Interviewer: A tyrosine sits on one helix of this target, archaeal large ribosomal subunit protein eL30 from Thermoprotei, with leucines and lysines nearby. The starting binder is an antibody Fv that covers it.

The target sequence is: MSSKTVSLDDEIRLLIKTGKVIIGAKRAVRALKIGKAKGVVIADKIPPWIEGDVLYYAKLGGVKVIRYGKTSYELGTTCGKPFPISTIAILDPGESRLLEEGE

The starting design is: VH: EVQLQESGPSLVKPSQTLSLTCSVTGVSVTSAFLNWIRKFPGNKFEYMGYINSGGSISYNPSLKSRISFTRDTSKNQFYLKLNSVTTEDTATYYCAIVHGSIWGAGTTVTVSS VL: DVVMTQSPVSLPVSLGDQASISCRSSQSLVDSDGFILLHWFLQKPGQSPKLLIYKASTRESGVPDRFSGSGSGTDFTFKISRVEAEDLGVYFCFQILKTPYTFGGGTKLEIK

The two are predicted to dock like this:
């Protein structure tokens, strides 16, 4: 088995499996507002008002924003859900390394 | 639902330390961005500072020499201490999660001999 | 500190009137990402503050559309298109660009 970097999709799957998250834009923004979120994942090409609020409250709370780089349909599939997902608030990363600093 | 409730003395003598408690329900104090804010007579608010979920603290510079924040995770409480109070510290004190628009009911503290 | 200047101090109205409240900041409230870090909130007697407008012009969830905010930079306006009895209280602007966060002096909306 070659040594290679774990993909973003694999890190998100691990987050869902071992961590604690809130899925959905409205609920995720609420978690950011109160300071409960330790990080947030956003899909590409999401509605501007959702992206605006997520970025705004993440900035106010000093919370890392992880851009998935793919659509909400692809993020939904990666999370094992039958619906599109625009936004995931991370409450506990579990074994996922999504919130690790540059290392 | 997240709720905040302030408690502490209603009367404090000048030069004493004011100690207030914010009791937090519906969220852990280590999972909330908690603030102290006070309102003076005459509708003048003053932001006193915050502690974020990670424990980083920022104080209003005008209070920095006199103020401290702490948390107790087992009691789920957030504390304010304000040293060397004067009559000018008479105010209603609020704990709040400002960005979530969650405020306690406030507790009025009078500083008088 | 960012100084917030709010006017008028008192605004007597009749029910159904329009109301307009002004807020000025001593420096721009636009951050490096283009966000406008200005809130409007209402405090009724004996109640906790309630957020009405964030980002200068965005209504908080559940806030009626008769409430609006506008402005950028240093000059901001809050309006009520038709005042209702439940709107009475003291309105504040509040900047969150720089700590310490600072407030306007309040505008009391009251019946003539």
């Amino acid at each position: 088995m070659s040594s290679k970097t774990v993909s973003l999709d694999d890190e998100i799957r691990l987050l869902i499996k071992t961590g604690k998250v809130i899925i959905g834009a409205k609920r995720a923004v609420r978690a950011l507002k109160i300071g409960k979120a330790k990080g947030v994942v956003i899909a590409d090409k999401i509605p501007p008002w959702i992206e605006g609020d997520v970025l705004y409250y993440a900035k106010l709370g000093g919370v890392k924003v992880i851009r998935y780089g793919k659509t909400s349909y692809e993020l939904g599939t990666t999370c094992g859900k039958p619906f599109p997902i625009s936004t995931i608030a991370i409450l506990d990363p579990g074994e996922s390394r999504l919130l690790e600093e540059g290392e | 639902e997240v709720q905040l409730q302030e408690s502490g003395p209603s009367l404090v003598k000048p030069s004493q330390t004011l100690s207030l408690t914010c009791s937090v329900t519906g969220v852990s104090v280590t999972s909330a961005f908690l603030n102290w804010i006070r309102k003076f007579p005459g509708n003048k608010f003053e932001y006193m500072g915050y502690i974020n979920s990670g424990g980083s603290i920022s104080y209003n510079p005008s209070l920095k020499s006199r103020i401290s924040f702490t948390r107790d995770t087992s009691k789920n409480q957030f504390y304010l201490k304000l040293n060397s109070v004067t009559t000018e510290d008479t105010a209603t004190y609020y704990c709040a999660i400002v960005h979530g628009s969650i405020w306690g009911a406030g507790t009025t503290v009078t500083v008088s001999s | 500190d960012v100084v917030m200047t709010q006017s008028p101090v008192s605004l007597p109205v009749s029910l159904g009137d329009q109301a307009s409240i002004s807020c000025r900041s001593s420096q721009s409230l636009v951050d490096s990402d283009g966000f406008i870090l200005l809130h409007w909130f209402l405090q009724k007697p004996g109640q906790s503050p309630k957020l009405l407008i964030y980002k200068a012009s965005t209504r908080e969830s559940g806030v009626p559309d008769r409430f609006s905010g506008s402005g950028s930079g240093t000059d901001f306006t809050f309006k009520i298109s038709r005042v209702e009895a439940e709107d009475l209280g003291v309105y504040f602007c509040f900047q969150i660009l720089k700590t310490p966060y600072t407030f306007g002096g309040g505008t009391k909306l009251e019946i003539k």

What holds that tyrosine?

Designer: Tyr56 lies against L:Phe35, L:Leu37, L:Tyr54 and L:Lys55, and hydrogen-bonds to L:His39. H: and L: mark the heavy and light chains, each numbered sequentially, and unprefixed residues are the target's. All the structures and binding effects we discuss are computed, not measured.

Interviewer: Take H:p.Ser31Asp + L:p.Phe35Glu. The serine, in CDR-H1, rests on Lys36 with a backbone-to-backbone hydrogen bond. The phenylalanine, in CDR-L1, covers Leu55 and Tyr56.

Designer: Predicted binding is reduced, and the mutant has no reliable placement on the target. Putting a charge against a hydrophobic patch may be costly, but either swap could be responsible.

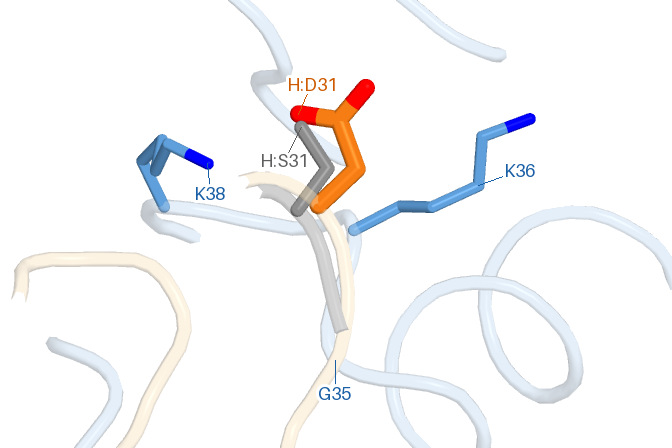
H:p.Ser31Asp near Gly35, Lys36 and Lys38, with the old side chain gray, the new one orange and target residues blue. These views use one predicted model apiece and draw its polar contacts as dashes; the discussion ignores those that don't recur across predictions.

Interviewer: What about L:p.Leu37Phe + L:p.Lys55Tyr? Both original residues touch Tyr56, and the CDR-L2 lysine also forms a salt bridge with Asp53.

Designer: This is expected to be a much weaker binder, with no dependable pose. Tyrosine cannot replace the lysine's positive charge beside Asp53, which is a plausible cause, though the swaps aren't separated.

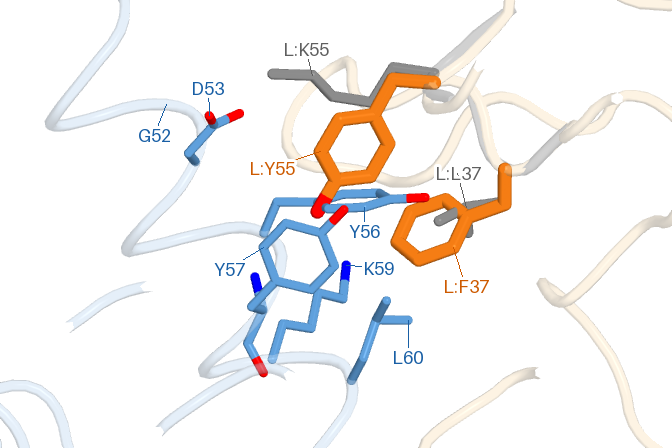
L:p.Leu37Phe + L:p.Lys55Tyr overlaid on the earlier pose, near Asp53, Tyr56 and Lys59.

Interviewer: In H:p.Phe33Ile + L:p.Asp33Asn, the CDR-H1 phenylalanine lies on Gly61 and makes a backbone hydrogen bond with Ile34. The CDR-L1 aspartate pairs with Lys59.

Designer: Predicted affinity is far lower, and the binding geometry is uncertain. The mutant gives up both a flat ring over glycine and a negative charge beside lysine, and either loss might matter.

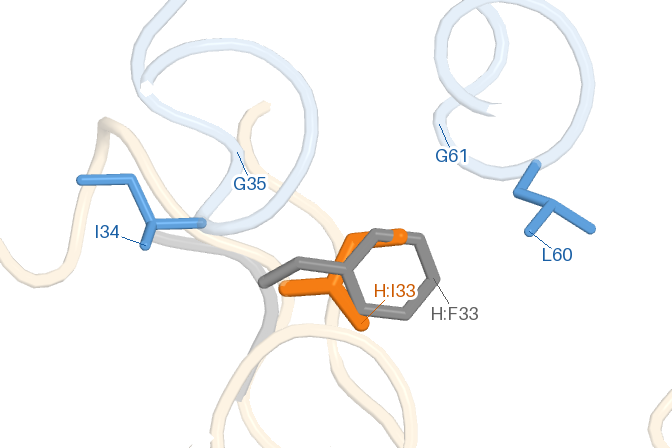
H:p.Phe33Ile overlaid on the earlier pose, near Ile34, Leu60 and Gly61.

Interviewer: How does H:p.Ser53Arg + H:p.Ile97Gln fare? The CDR-H2 serine hydrogen-bonds to the Gly35 backbone, and the CDR-H3 isoleucine meets Ile34.

Designer: The pair is predicted to destabilize the complex severely, leaving no trustworthy structure. Polar glutamine may be a poor partner for Ile34, but I can't distinguish its effect from the arginine's.

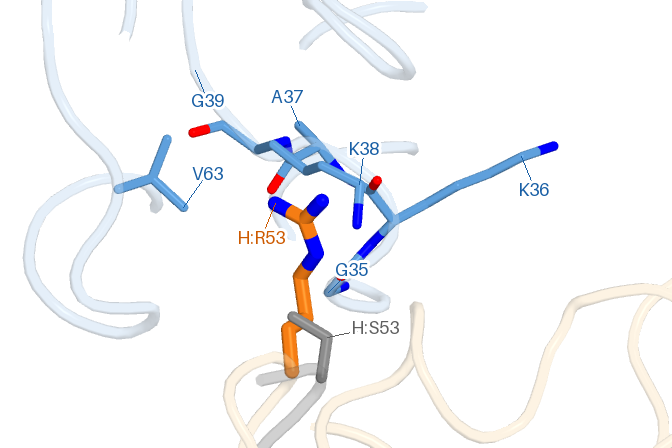
H:p.Ser53Arg overlaid on the earlier pose, near Gly35, Lys36 and Lys38.

Interviewer: Consider H:p.Ser101Asn + L:p.Ser61Tyr, in CDR-H3 and CDR-L2. Neither serine touches the target consistently.

Designer: Predicted binding is greatly improved, so this becomes the running best and both swaps carry forward. Neither new residue makes a steady contact here, so the contacts don't explain the gain.

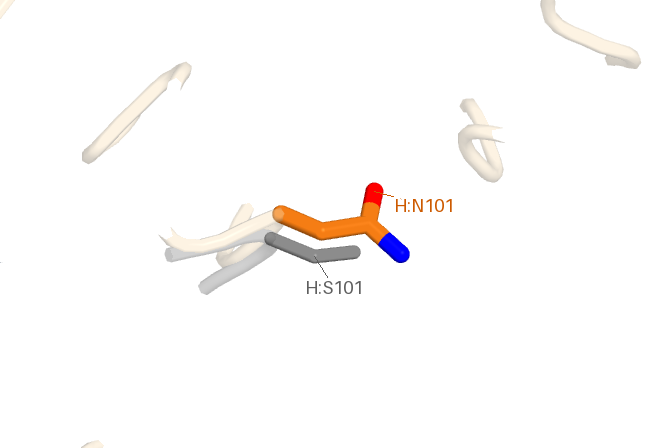
H:p.Ser101Asn, with no target residue close enough to be drawn.

Interviewer: On that background comes H:p.Ser53Thr + L:p.Ile96Thr. The serine now has no regular partner, while the CDR-L3 isoleucine sits against Leu60.

Designer: The combination is predicted to be strongly deleterious, and the Fv finds no convincing position. A smaller, more polar residue probably covers Leu60 less well, although the heavy-chain swap may contribute.

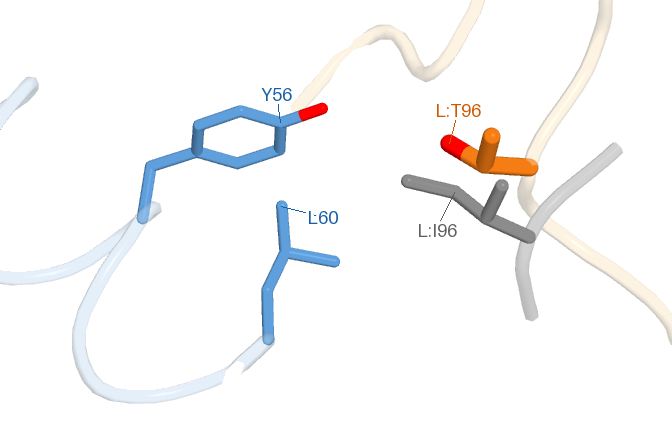
L:p.Ile96Thr beside Tyr56 and Leu60.

Interviewer: And L:p.Phe35Trp alone, at the ring covering Leu55 and Tyr56?

Designer: Predicted affinity is lower. Tryptophan keeps both contacts and reaches Gly52, but the salt bridge between L:Asp33 and Lys59 disappears. The larger ring may nudge the loop, gaining surface at the expense of a charge pair.

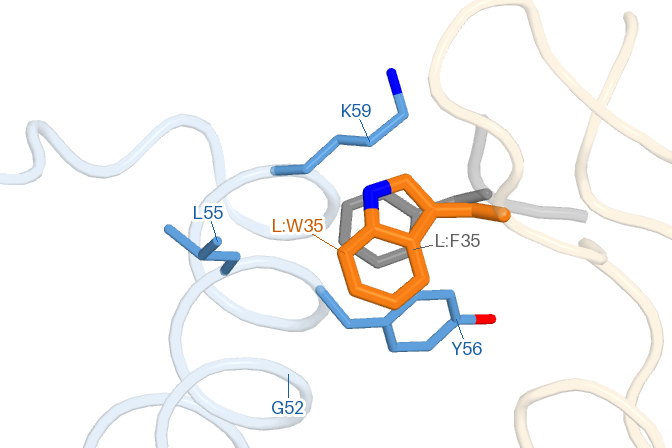
L:p.Phe35Trp among Gly52, Leu55, Tyr56 and Lys59.

Interviewer: H:p.Ala32Ser changes a CDR-H1 alanine that only grazes Ile34 and Gly35.

Designer: The mutant is expected to be a stronger binder and takes over as the running best. The serine hydrogen-bonds to the Gly35 backbone, and neighboring H:Ser31 gains contact with Lys38. Glycine leaves its backbone accessible, which likely suits a small hydroxyl-bearing side chain.

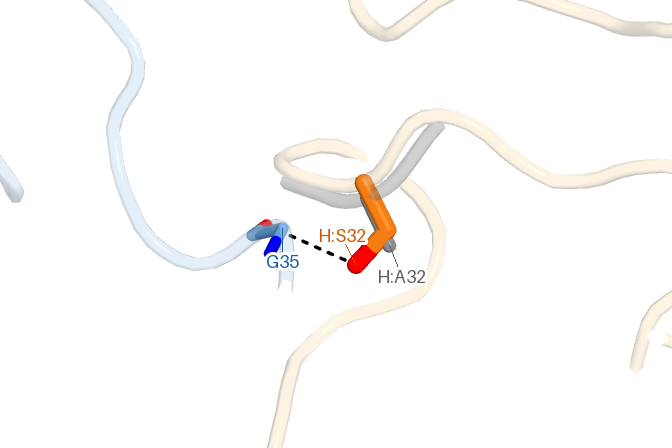
H:p.Ala32Ser beside Gly35, with the old binder overlaid on the new pose.

Interviewer: What happens with L:p.Phe35Ile? The phenylalanine currently spans Gly52, Leu55 and Tyr56.

Designer: Predicted binding is sharply reduced, with no settled pose. Hydrophobicity alone seems insufficient. Given the tryptophan result too, I infer that this stretch of helix prefers a flat ring of phenylalanine's size.

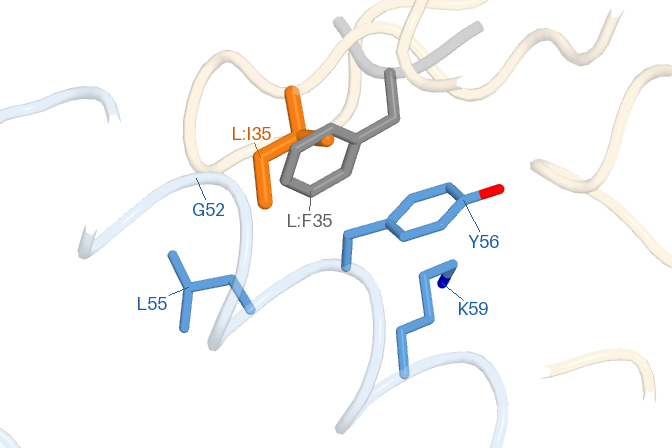
L:p.Phe35Ile among Gly52, Leu55, Tyr56 and Lys59.

Interviewer: Take H:p.Phe33Trp + L:p.Glu60Tyr. The phenylalanine rests on Gly61, and the CDR-L2 glutamate lies along Lys33, forming a salt bridge.

Designer: These swaps are predicted to destabilize the complex greatly, and no reliable arrangement emerges. Lys33 loses its countercharge and tryptophan may crowd Gly61, but their shares are unknown.

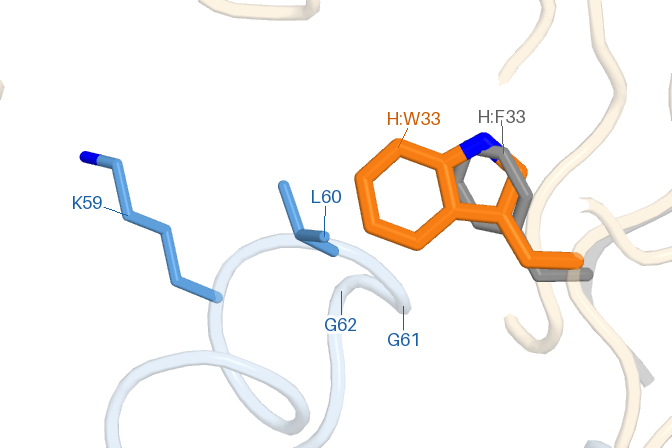
H:p.Phe33Trp overlaid on the earlier pose, near Leu60, Gly61 and Gly62.

Interviewer: Suppose that same ring on Gly61 changes by itself, in H:p.Phe33Ser.

Designer: That is expected to be a weaker binder. The serine makes no lasting contact, and its surroundings shift. H:Val27 picks up Ile34 and H:Ser31 trades Lys38 for Gly35, while H:Ser32 loses its hydrogen bond and H:Ile97 leaves Ile34. The ring probably helps seat the whole loop.

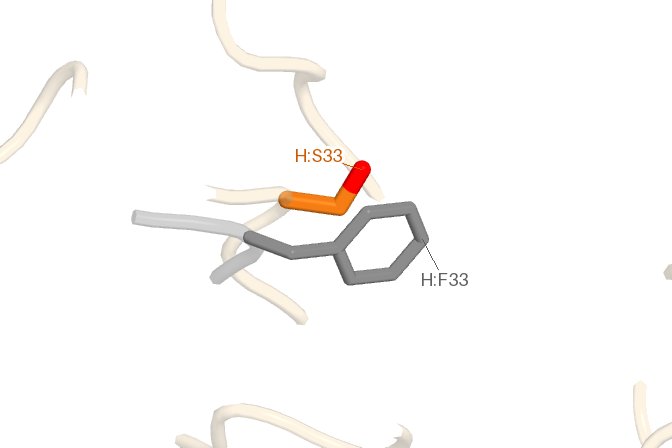
H:p.Phe33Ser with the old binder overlaid on the new pose and no target residue near enough to draw.

Interviewer: L:p.Tyr54Met alters a framework residue that touches Lys33, Asp53, Tyr56 and Tyr57, and hydrogen-bonds to Asp53.

Designer: Predicted affinity is much lower, and the docking becomes uncertain. Methionine has neither a ring to set against the target's tyrosines nor a hydroxyl for Asp53, so it likely fails at both jobs.

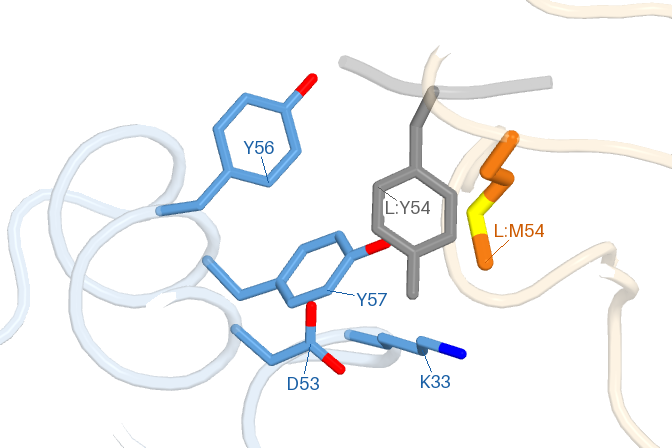
L:p.Tyr54Met among Lys33, Asp53, Tyr56 and Tyr57.

Interviewer: How about H:p.Ser32Arg + H:p.Ile97Phe? The serine bonds to the Gly35 backbone, and the isoleucine contacts Ile34.

Designer: Together they are predicted to be highly deleterious, yielding no credible pose. Both add bulk where the heavy chain approaches the target closely, so crowding by either is a reasonable guess.

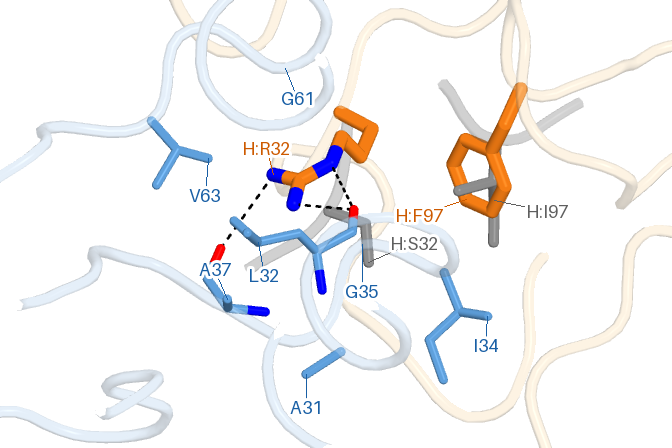
H:p.Ser32Arg + H:p.Ile97Phe near Leu32, Ile34, Gly35 and Gly61.

Interviewer: H:p.Ser32Thr + L:p.Tyr54Met replaces that serine at Gly35, along with the tyrosine that meets Lys33, Asp53, Tyr56 and Tyr57.

Designer: Predicted binding is again heavily reduced, without a dependable structure. The methionine does that unaided, so we learn little about threonine.

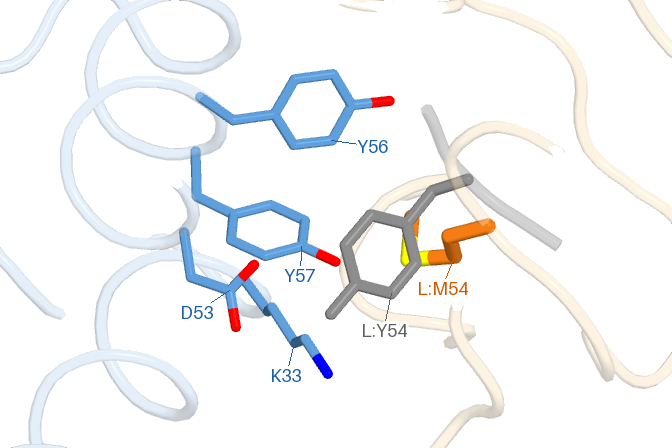
L:p.Tyr54Met, from the double mutant, among Lys33, Asp53, Tyr56 and Tyr57.

Interviewer: Now H:p.Ser53Lys + L:p.Leu37Phe. The serine has no consistent contact, and the CDR-L1 leucine touches only Tyr56.

Designer: This pair is predicted to stabilize the complex and joins the running best. Phenylalanine reaches Tyr56, Lys59 and Leu60. The lysine just brushes Lys38, Gly61, Gly62 and Val63, and H:Ser31 lets go of Lys38. Broader coverage by the ring could explain the gain, though neither swap is isolated. Since the ring is tolerated here, suspicion for its earlier setback falls on L:p.Lys55Tyr.

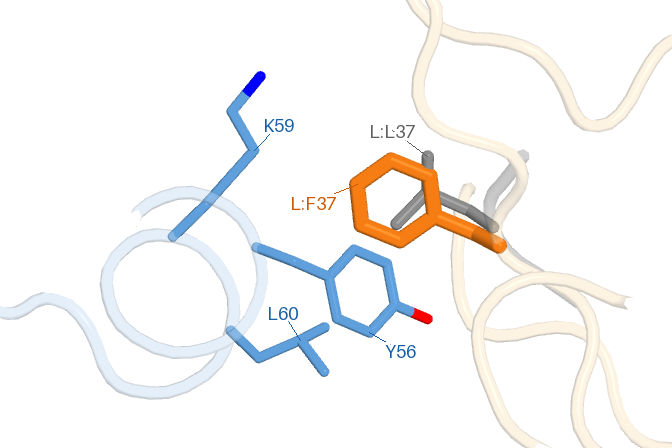
L:p.Leu37Phe against Tyr56, Lys59 and Leu60.

Interviewer: What of H:p.Ile97Thr + L:p.Tyr54Arg? The isoleucine now only skims Ile34 and Gly35. The tyrosine hydrogen-bonds to Lys33 and Asp53 and lies against Tyr56 and Tyr57.

Designer: The mutant is expected to be a far weaker binder, and its placement is unresolved. Arginine might pair with Asp53, but it removes the ring and brings positive charge near Lys33. That fits the methionine result, although threonine may add to the loss.

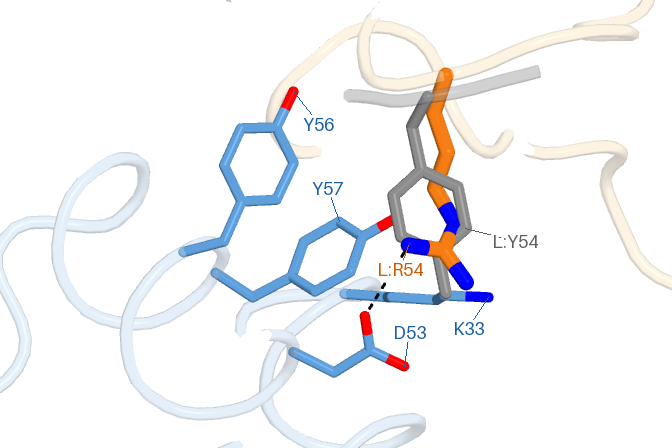
L:p.Tyr54Arg among Lys33, Asp53, Tyr56 and Tyr57.

Interviewer: Which design comes out best overall?

Designer: The one carrying H:p.Ala32Ser + H:p.Ser53Lys + H:p.Ser101Asn + L:p.Leu37Phe + L:p.Ser61Tyr. Its predicted affinity is far higher than the starting design's, and its interface is modelled with confidence.

Its sequence is: VH: EVQLQESGPSLVKPSQTLSLTCSVTGVSVTSSFLNWIRKFPGNKFEYMGYINKGGSISYNPSLKSRISFTRDTSKNQFYLKLNSVTTEDTATYYCAIVHGNIWGAGTTVTVSS VL: DVVMTQSPVSLPVSLGDQASISCRSSQSLVDSDGFIFLHWFLQKPGQSPKLLIYKASTREYGVPDRFSGSGSGTDFTFKISRVEAEDLGVYFCFQILKTPYTFGGGTKLEIK

In this model, H:Asn101 does engage the target, hydrogen-bonding to the Lys33 backbone and touching Tyr57. H:Ser31 supplies the hydrogen bond to Gly35, with H:Ser32 resting alongside, so the details of these polar contacts vary between models.

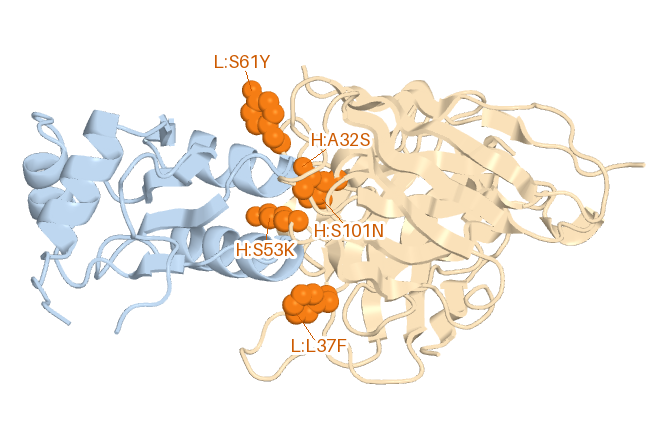
The whole final complex, with the target pale blue, the binder pale orange and side chains that differ from the start as orange spheres.

Interviewer: So what does this target want from a binder?

Designer: The predictions favor aromatic rings around the Tyr56 helix: tyrosine at L:54, phenylalanine at L:35 and, less certainly, phenylalanine at L:37. L:His39 adds a hydrogen bond to Tyr56. Around them sit complementary charges, with L:Asp31 and L:Asp33 facing Lys59, L:Lys55 facing Asp53, and L:Glu60 facing Lys33. Leu60 takes nonpolar cover from L:Ile96 and H:Val98, plus a backbone hydrogen bond from H:His99, while Ile34 meets H:Val2 and H:Ile102. Near the glycines, the models prefer a small serine at H:32 for Gly35 and phenylalanine at H:33 for Gly61. They also favor H:Asn101 and L:Tyr61 as a pair, for reasons that remain unclear.

The clearest things to avoid are replacing L:Tyr54, changing the size or shape of L:Phe35, and shrinking H:Phe33. Removing a salt bridge or replacing H:Ile97 or L:Ile96 also looks unfavorable in the predictions, though that evidence comes mainly from paired swaps.